# An antibody Fv against a DUF5666 domain-containing protein

Our target was a DUF5666 domain-containing protein from a Deltaproteobacteria bacterium.

Target sequence: MNLKRTIGTALLALTLVPAYVAAAEDMELKATVVSKGEKEIKVKTKDDEKTILVGSKTKGLENAKEGSKVTIKYTEKEGQLRATEINPR

Starting heavy (HC) and light (LC) chains, each numbered sequentially: VH: EVQLQQSGPELVKPGASVKMSCKASGYDFTDSVMHWVKQKPGQGLEWIGYIIPSIDYAKYNEKFKGKATLTSDKSSSTAYMELSSLTSEDSAVYYCARLGDDFYWGQGTLVTVSA VL: DIVMTQSPATLSVTPGDRVSLSCRASQSVYSYLHWYRQKSHESPRLLIKYASTLESGIPSRFSGSGSGSDFTLSINSVEPEDVGVYYCQNVLTFPYTFGSGTKLEIK

This is the structural model for those sequences.
Amino acid sequence: MNLKRTIGTALLALTLVPAYVAAAEDMELKATVVSKGEKEIKVKTKDDEKTILVGSKTKGLENAKEGSKVTIKYTEKEGQLRATEINPR
Amino acid sequence: EVQLQQSGPELVKPGASVKMSCKASGYDFTDSVMHWVKQKPGQGLEWIGYIIPSIDYAKYNEKFKGKATLTSDKSSSTAYMELSSLTSEDSAVYYCARLGDDFYWGQGTLVTVSA
Amino acid sequence: DIVMTQSPATLSVTPGDRVSLSCRASQSVYSYLHWYRQKSHESPRLLIKYASTLESGIPSRFSGSGSGSDFTLSINSVEPEDVGVYYCQNVLTFPYTFGSGTKLEIK
């Protein structure tokens, strides 16, 4: 009976691989910078406007200029979005 | 070199509308913001609002909502402002400007509202 | 709206004088403040960005200082070409309000 061995092996391999990839990565969004403040930026995505916290640990913060098109890597904690990296797009 | 070339002076009647233009050159029009500023004769500067041409997004000073409408045409690198329901209070020079990390001002458009 | 209050309204000076122009914000703008000069019949020109950064091409006699709600533009030796109206601008939050201006004149 070949069916039992094939199902068991495939399910195990698939569940482990996605979990490892997802656990290591920031979330990412594409946006246009609307305004830049001291500790936050406001951005317009295709769907909405978001406020994203920024700081000295944000890589590429110099790329966040009003009107600039950016890709933002971010995390979410306690309902707040925090940029880890801002890149030109 | 960056240039912001504004349309010529306008003499208009109360109650009419006027639409002025600001043609940009020397930079990527779609990767920046265009601000608009009002200056009545002998008076200070008032921020009207701005437009982000790449996403057709405008933000207004509350004082100018319903008075000013900001639009742009990416293919001609031109920003526009329309003023509606004109009164003598709208008589001013109107500037377009880049106000951020790069700073350039147009030469201004004089609007005179006279009966 | 953040109100930007400039003083004095008019300042009459002799060439070579050191002068200071004041701008006060009604609430903190941190360092998000620009300074402009407008000569008669001209468009405004940026002098200082973000409270203290001198714009490229502006003479070094101009400097900016302050943070929070109190800001100063200094000219360490006024020249006749410095005649005009000086404006500060809030650039922290909408609306990006300007101050009422300080007119600089030569005696």
């Amino acid at each position: 009976m070949n069916l039992k061995r094939t199902i068991g092996t495939a399910l195990l391999a698939l569940t482990l691989v996605p979990a490892y990839v997802a656990a290591a990565e920031d979330m990412e969004l594409k946006a246009t910078v609307v305004s830049k403040g001291e500790k936050e930026i406001k951005v317009k995505t295709k769907d909405d406007e978001k406020t994203i916290l920024v700081g000295s640990k944000t890589k590429g913060l110099e790329n966040a200029k009003e009107g600039s098109k950016v890709t933002i890597k971010y995390t979410e904690k306690e309902g707040q979005l925090r940029a880890t990296e801002i890149n030109p797009r | 070199e960056v240039q912001l070339q504004q349309s010529g002076p306008e003499l208009v009647k109360p109650g009419a509308s006027v639409k002025m233009s600001c043609k940009a050159s020397g930079y990527d029009f779609t990767d920046s913001v265009m601000h608009w500023v009002k200056q009545k004769p002998g008076q200070g500067l008032e921020w009207i609002g701005y437009i982000i041409p790449s996403i057709d997004y405008a933000k207004y000073n509350e004082k100018f909502k319903g008075k000013a409408t900001l639009t742009s045409d990416k293919s001609s690198s031109t920003a526009y402002m329309e003023l509606s329901s004109l009164t003598s209070e709208d008589s001013a020079v109107y500037y377009c400007a880049r106000l951020g990390d790069d700073f350039y001002w147009g030469q201004g458009t004089l609007v005179t509202v006279s009966a | 709206d953040i109100v930007m209050t400039q003083s004095p309204a008019t300042l009459s000076v002799t060439p070579g004088d050191r002068v200071s122009l004041s701008c006060r914000a009604s609430q903190s703008v941190y360092s998000y403040l620009h300074w402009y000069r407008q000569k008669s019949h001209e468009s405004p020109r940026l002098l200082i960005k973000y409270a203290s950064t001198l714009e490229s091409g502006i003479p070094s006699r101009f400097s900016g200082s302050g943070s929070g709600s109190d800001f100063t533009l200094s000219i360490n030796s006024v020249e006749p070409e410095d005649v005009g109206v000086y404006y500060c601008q809030n650039v922290l939050t909408f609306p990006y309000t300007f101050g009422s201006g300080t007119k600089l004149e030569i005696k």

Every structure and binding effect here, however plausible, was computed rather than measured.

## The CDR-H2 and CDR-L1 loops

We began with HC Ser54Val, LC Val29Ile and LC Tyr30Phe together, and this mutant was predicted to bind worse than the starting design, our baseline. HC Ser54 had grazed target Gly67, LC Val29 had made no lasting contact, and LC Tyr30 had rested against target Glu38. The mutant could not be placed reliably, so we could not blame any one mutation.

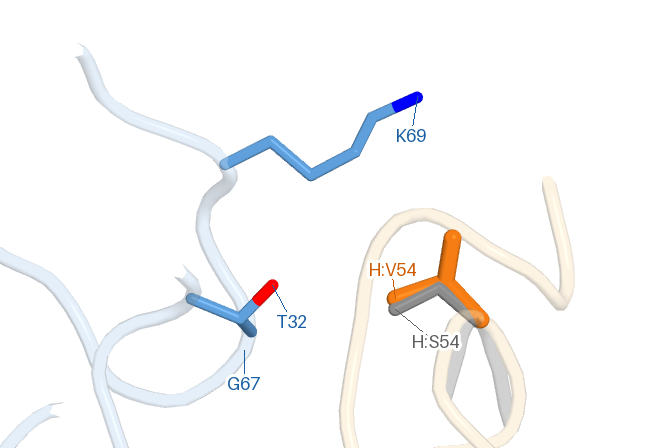
HC Ser54Val near target Thr32, Gly67 and Lys69, with the old side chain gray, the new one orange and target residues blue. Only one of the repeated predictions is pictured each time, with dashes for its possible hydrogen bonds; the text counts only contacts that most of the models share.

For HC Tyr57Trp, the computed verdict was neutral. In CDR-H2, the tyrosine had lain against target Val34 and Lys44 and hydrogen-bonded to target Glu49. Tryptophan kept the packing without the bond, suggesting that the aromatic surface mattered more than the hydroxyl. We kept tyrosine.

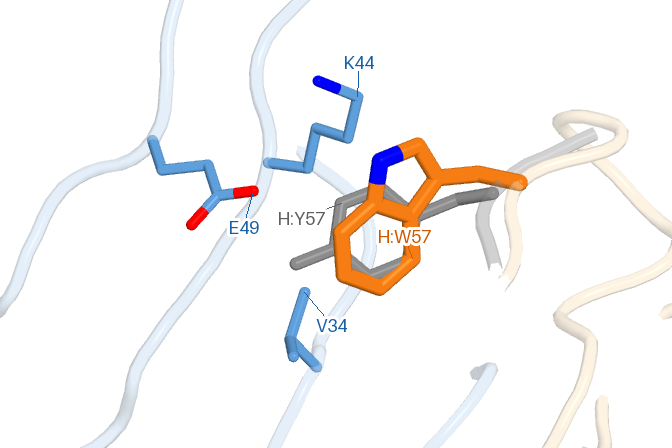
HC Tyr57Trp with target Val34, Lys44 and Glu49.

Bearing LC Tyr32Glu, the binder was expected to bind less strongly. This CDR-L1 tyrosine had covered target Gly37 and Glu38 and hydrogen-bonded to the Gly37 backbone. No dependable pose emerged with glutamate. Losing the ring may have hurt, as may putting a negative charge beside target Glu38.

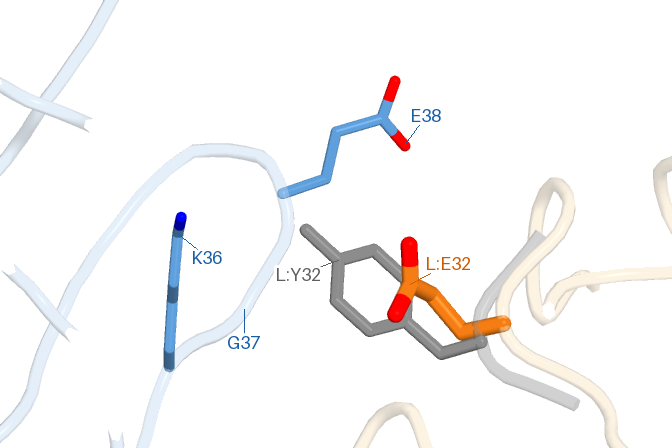
LC Tyr32Glu with target Lys36, Gly37 and Glu38.

## Around target Lys65, Glu66 and Glu38

The mutant combining HC Asp101Tyr, LC Tyr30Leu and LC Tyr96His was predicted to bind far worse. HC Asp101, in CDR-H3, had formed a salt bridge with target Lys65. LC Tyr96, in CDR-L3, had hydrogen-bonded to target Glu66, and LC Tyr30 had leaned on target Glu38. Tyrosine could not replace the aspartate's charge, but with simultaneous changes and no trustworthy pose, the cause stayed open.

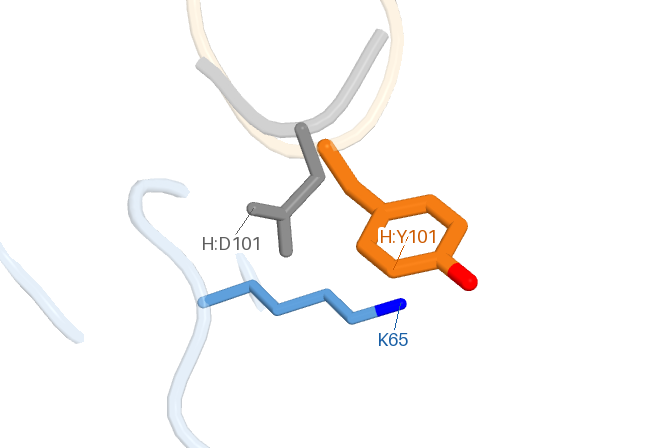
HC Asp101Tyr with target Lys65, the variant laid onto the earlier design's pose.

## The light chain along target residues 34 to 40

Returning to CDR-L1 with LC Tyr32Gln, we got an unfavorable prediction. Glutamine gave up the tyrosine's hold on target Gly37 and Glu38 and only brushed target Glu40. The binder shifted, gaining heavy-chain contacts with target Glu49 but losing the HC Tyr50 hydrogen bond to the target Val34 backbone. Since glutamine is neutral, charge repulsion alone could not explain both setbacks at this position.

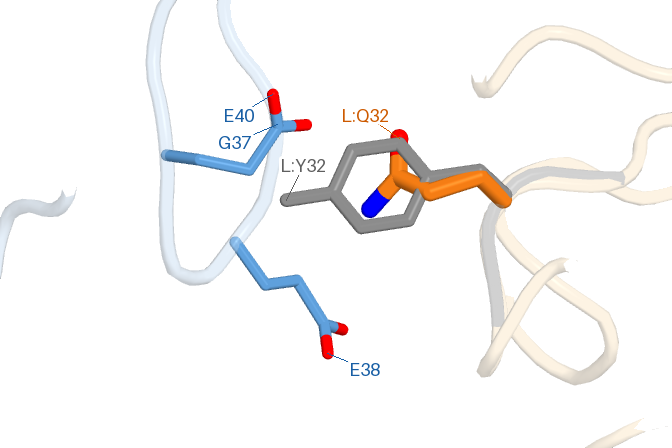
LC Tyr32Gln with target Gly37, Glu38 and Glu40, the old binder laid onto the new pose.

With LC Tyr32His, the modelled binding strength was about unchanged. Histidine also let go of target Gly37 and Glu38 in a shifted pose, but it hydrogen-bonded to target Glu40, while HC Asp31 reached target Ser68. Perhaps a ring with a hydrogen-bonding group suited this loop better than a flexible polar chain. Tyrosine stayed in the baseline.

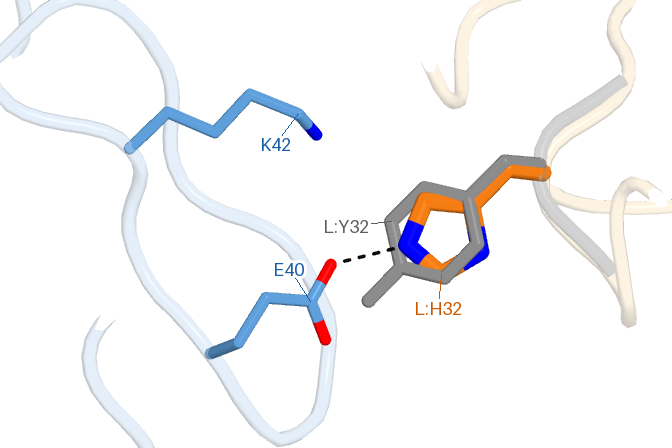
LC Tyr32His with target Glu40 and Lys42, the old binder laid onto the new pose.

The LC Phe94Tyr mutant was predicted to bind worse. In CDR-L3, phenylalanine had sat against target Val34 and Ser35. Tyrosine kept Ser35 but left Val34, and hydrogen-bonded to target Glu66. HC Ile52 also lost target Thr32. The new hydrogen bond apparently did not repay the lost packing.

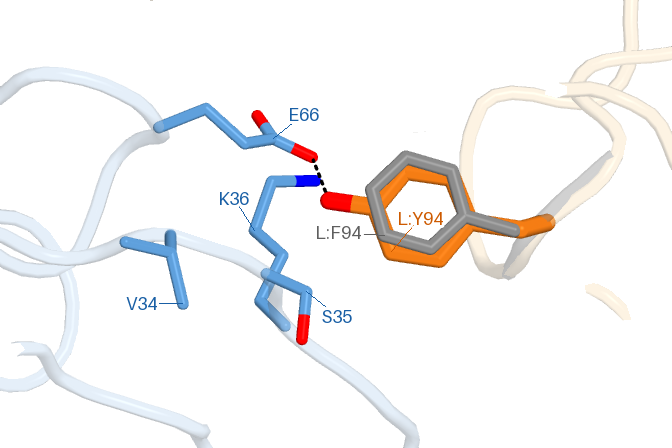
LC Phe94Tyr with target Val34, Ser35, Lys36 and Glu66, the old binder laid onto the new pose.

## The heavy chain around target Thr32 and Val34

For HC Ile52Leu, the computed verdict was favorable, and this became our baseline. The CDR-H2 isoleucine had touched target Thr32, Val34 and Gly67, whereas leucine kept only Thr32. But look at its neighbors as the pose shifted: HC Val33 met target Val34, HC Asp31 met target Ser68, and HC Ser54 hydrogen-bonded to the target Gly67 backbone. Other contacts went, including the HC Tyr50 bond to the target Val34 backbone. Moving the side chain's branch point may have let the heavy chain settle more comfortably.

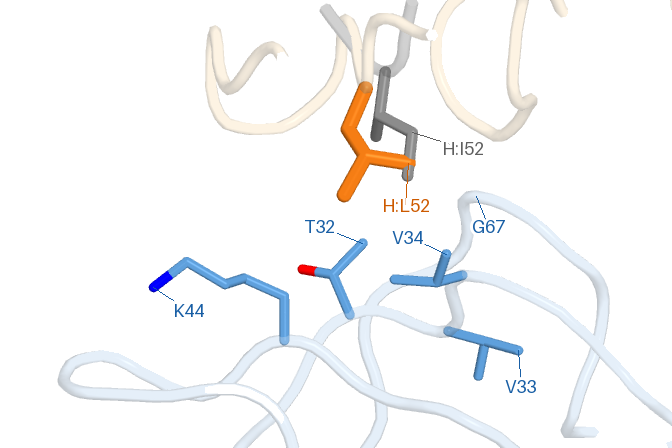
HC Ile52Leu with target Thr32, Val33, Val34, Lys44 and Gly67.

Carrying HC Thr30Tyr, HC Val33Thr and HC Lys59His, the binder was expected to bind far less strongly. In CDR-H1, Thr30 had skimmed target Gly67, and Val33 had nestled against target Val34 and Glu66. HC Lys59 had formed a salt bridge with target Glu49. The mutant had no credible pose. Added bulk, a more polar packing residue or the loss of a full positive charge could each have contributed.

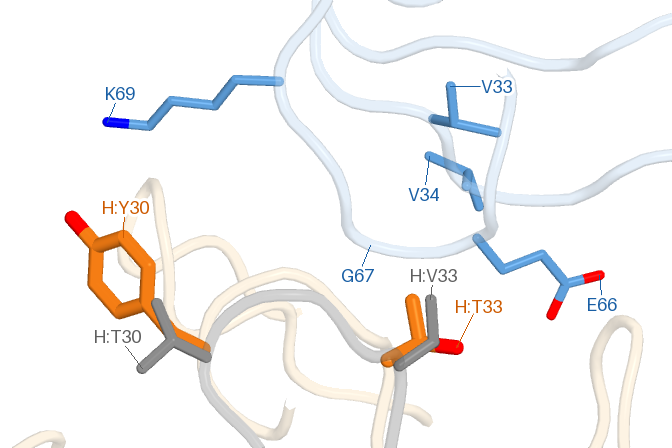
HC Val33Thr and HC Thr30Tyr with target Val33, Val34, Glu66, Gly67 and Lys69, the variant laid onto the earlier design's pose.

The HC Tyr50Pro mutant was predicted to bind better, and we carried it forward. This CDR-H2 tyrosine had pressed against target Val34, while proline made no persistent target contact. The binder moved again, giving up the contacts that HC Asp31, Val33 and Ser54 had recently gained. In exchange, HC His35 hydrogen-bonded to target Glu66, HC Tyr57 returned to target Val34, and LC Tyr30 returned to target Glu38. The benefit seemed indirect, perhaps because removing a large ring made room for this arrangement.

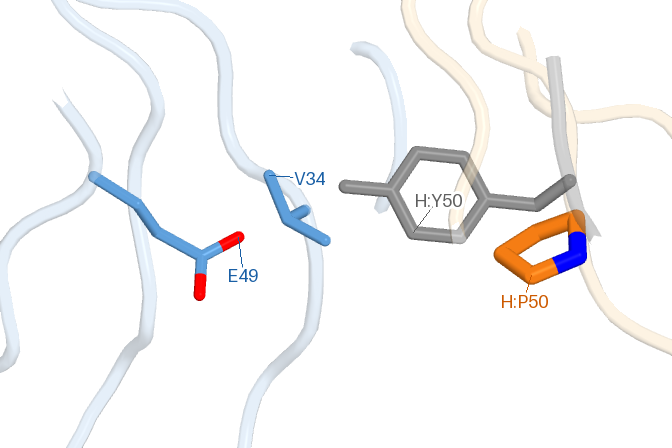
HC Tyr50Pro with target Val34 and Glu49.

For HC Ser32Lys, the prediction was strongly unfavorable. The CDR-H1 serine had lain just within reach of target Glu66 and Gly67. You might expect lysine to pair with that glutamate, but it found no steady partner. The pose shifted, LC Phe94 lost target Val34, and LC Tyr96 lost its hydrogen bond to target Glu66. The cost therefore seemed to arise elsewhere in the interface.

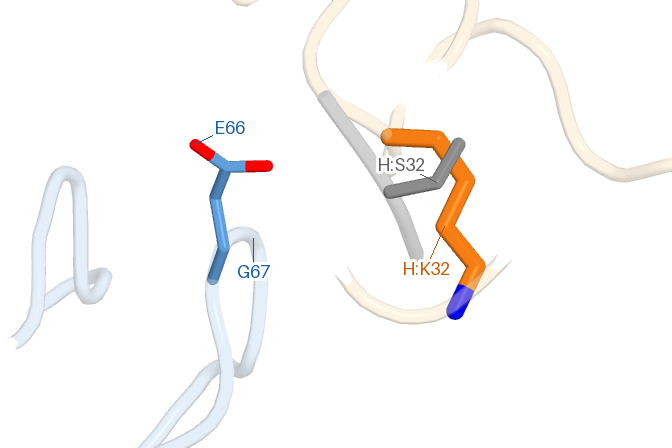
HC Ser32Lys with target Glu66 and Gly67.

## CDR-H2 and CDR-L3 along the target strands

With HC Tyr57Phe, LC Leu92Gln and LC Phe94Trp, the modelled strength was about the same, so the baseline stood. HC Phe57 kept target Val34 and Lys44 and replaced the hydrogen bond to target Glu49 with simple packing. LC Gln92 retained leucine's contact with target Gly37 and added a hydrogen bond to the target Glu38 backbone. LC Trp94 kept target Val34 and Ser35 and reached target Lys42. A tie like this could hide opposing effects.

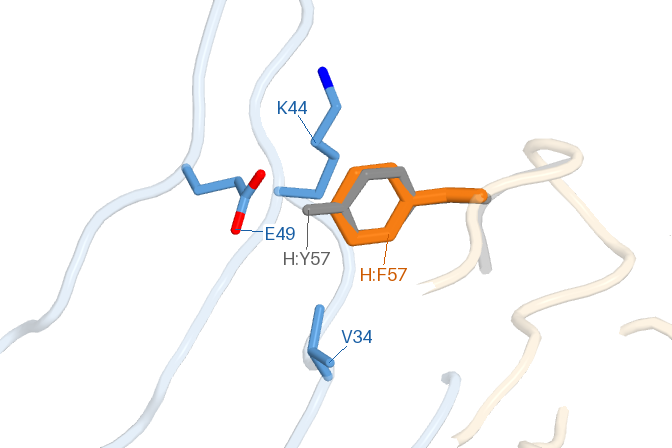
HC Tyr57Phe with target Val34, Lys44 and Glu49.

On its own, LC Phe94Trp was predicted to bind far worse. Tryptophan still met target Val34 and Ser35, but LC Tyr32 lost both its packing and its backbone hydrogen bond at target Gly37. The larger ring may have disturbed the neighboring loop. The comparison also suggested that HC Tyr57Phe and LC Leu92Gln, between them, had offset this penalty.

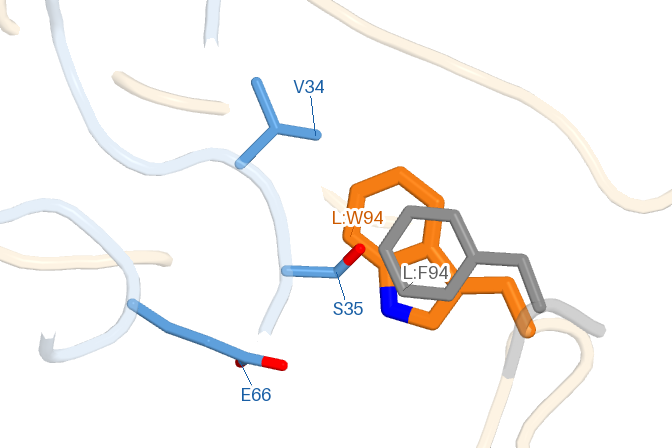
LC Phe94Trp with target Val34, Ser35 and Glu66.

For LC Tyr96Asp, the computed verdict was neutral. The tyrosine's hydrogen bond to target Glu66 gave way to a salt bridge with target Lys42, in a different pose altogether. An aspartate would plausibly avoid the glutamate and favor a lysine. This looked like another way of binding, with no predicted advantage, and we kept tyrosine.

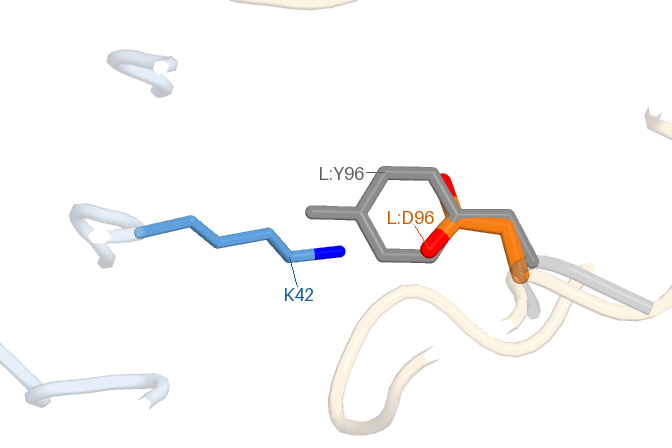
LC Tyr96Asp with target Lys42, the old binder laid onto the new pose.

## CDR-H1 and the surrounding loops

Bearing HC Ser32Phe, the binder was expected to bind far less strongly. Serine had only grazed target Glu66 and Gly67, yet with phenylalanine no reliable complex appeared. Like lysine, it may have been too large for this spot in the otherwise unchanged baseline.

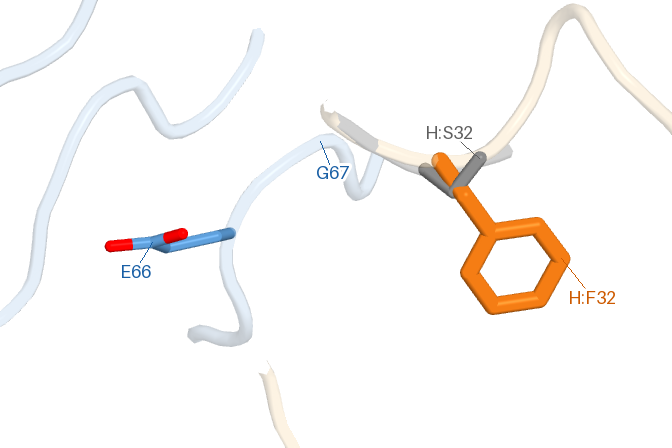
HC Ser32Phe with target Glu66 and Gly67, the variant laid onto the earlier design's pose.

The mutant joining HC Ser32Lys, HC Tyr57Phe and LC Leu92Gln was predicted to bind better, and became the baseline. HC Lys32, like the serine, only skimmed target Glu66 and Gly67. HC Phe57 lay against target Val34, Lys44 and Glu49, without tyrosine's hydrogen bond. LC Gln92 kept target Gly37 and again bonded to the target Glu38 backbone, while LC Tyr32 gained a hydrogen bond to target Lys36.

Remember that HC Ser32Lys alone had fared very poorly, and its own contacts did not explain the reversal. The other two mutations may have steadied the pose enough to accommodate it, but we never saw them alone and could not divide the credit.

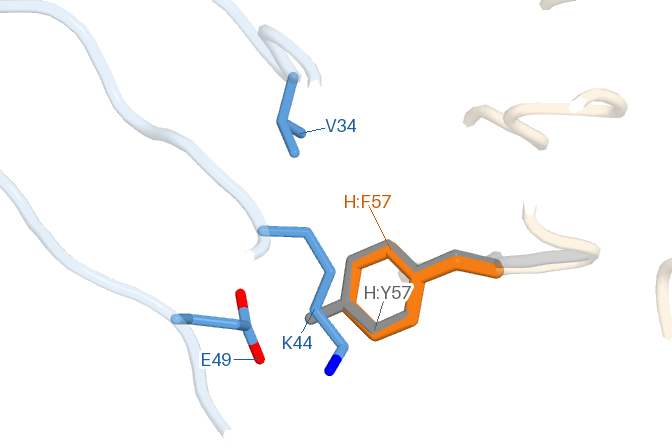
HC Tyr57Phe with target Val34, Lys44 and Glu49.

## What this target wants

That last mutant was our best design, with a confidently modelled interface and far better predicted binding than the start. It carried HC Ser32Lys, Tyr50Pro, Ile52Leu and Tyr57Phe, plus LC Leu92Gln.

Final sequences: VH: EVQLQQSGPELVKPGASVKMSCKASGYDFTDKVMHWVKQKPGQGLEWIGPILPSIDFAKYNEKFKGKATLTSDKSSSTAYMELSSLTSEDSAVYYCARLGDDFYWGQGTLVTVSA VL: DIVMTQSPATLSVTPGDRVSLSCRASQSVYSYLHWYRQKSHESPRLLIKYASTLESGIPSRFSGSGSGSDFTLSINSVEPEDVGVYYCQNVQTFPYTFGSGTKLEIK

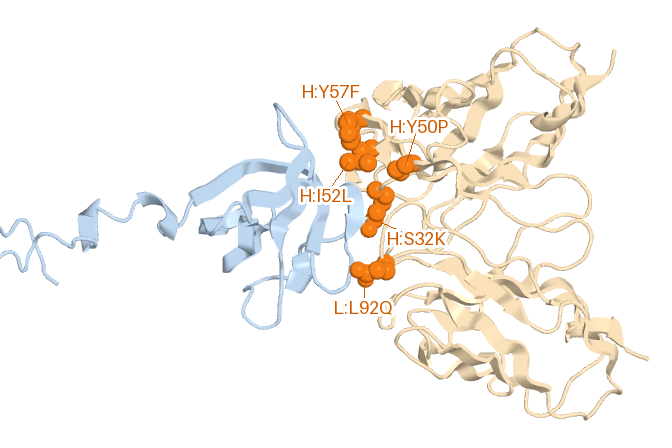
The whole final complex, with the target pale blue, the binder pale orange and side chains that differ from the start as orange spheres.

So what did the predictions favor? Over the target strands bearing Thr32, Val34, Ser35 and Lys44, they favored nonpolar cover: aliphatic side chains at HC 52 and 55, an aromatic ring at HC 57, and phenylalanine at LC 94. At HC 50, proline did better than a bulky tyrosine.

Along target Lys36 to Lys39, the favored design offered rings and hydrogen bonds, through LC Tyr30, Tyr32 and Gln92. Target Glu66 had polar partners in HC His35 and LC Tyr96, with HC Val33 alongside. HC Lys59 complemented target Glu49 and HC Asp101 lay against target Lys65, though neither was changed alone.

The predictions argued against glutamate or glutamine at LC 32, and against lone enlargements of LC Phe94 or HC Ser32. Above all, they favored side chains that let the whole interface sit well, so a mutation had to be judged together with its neighbors.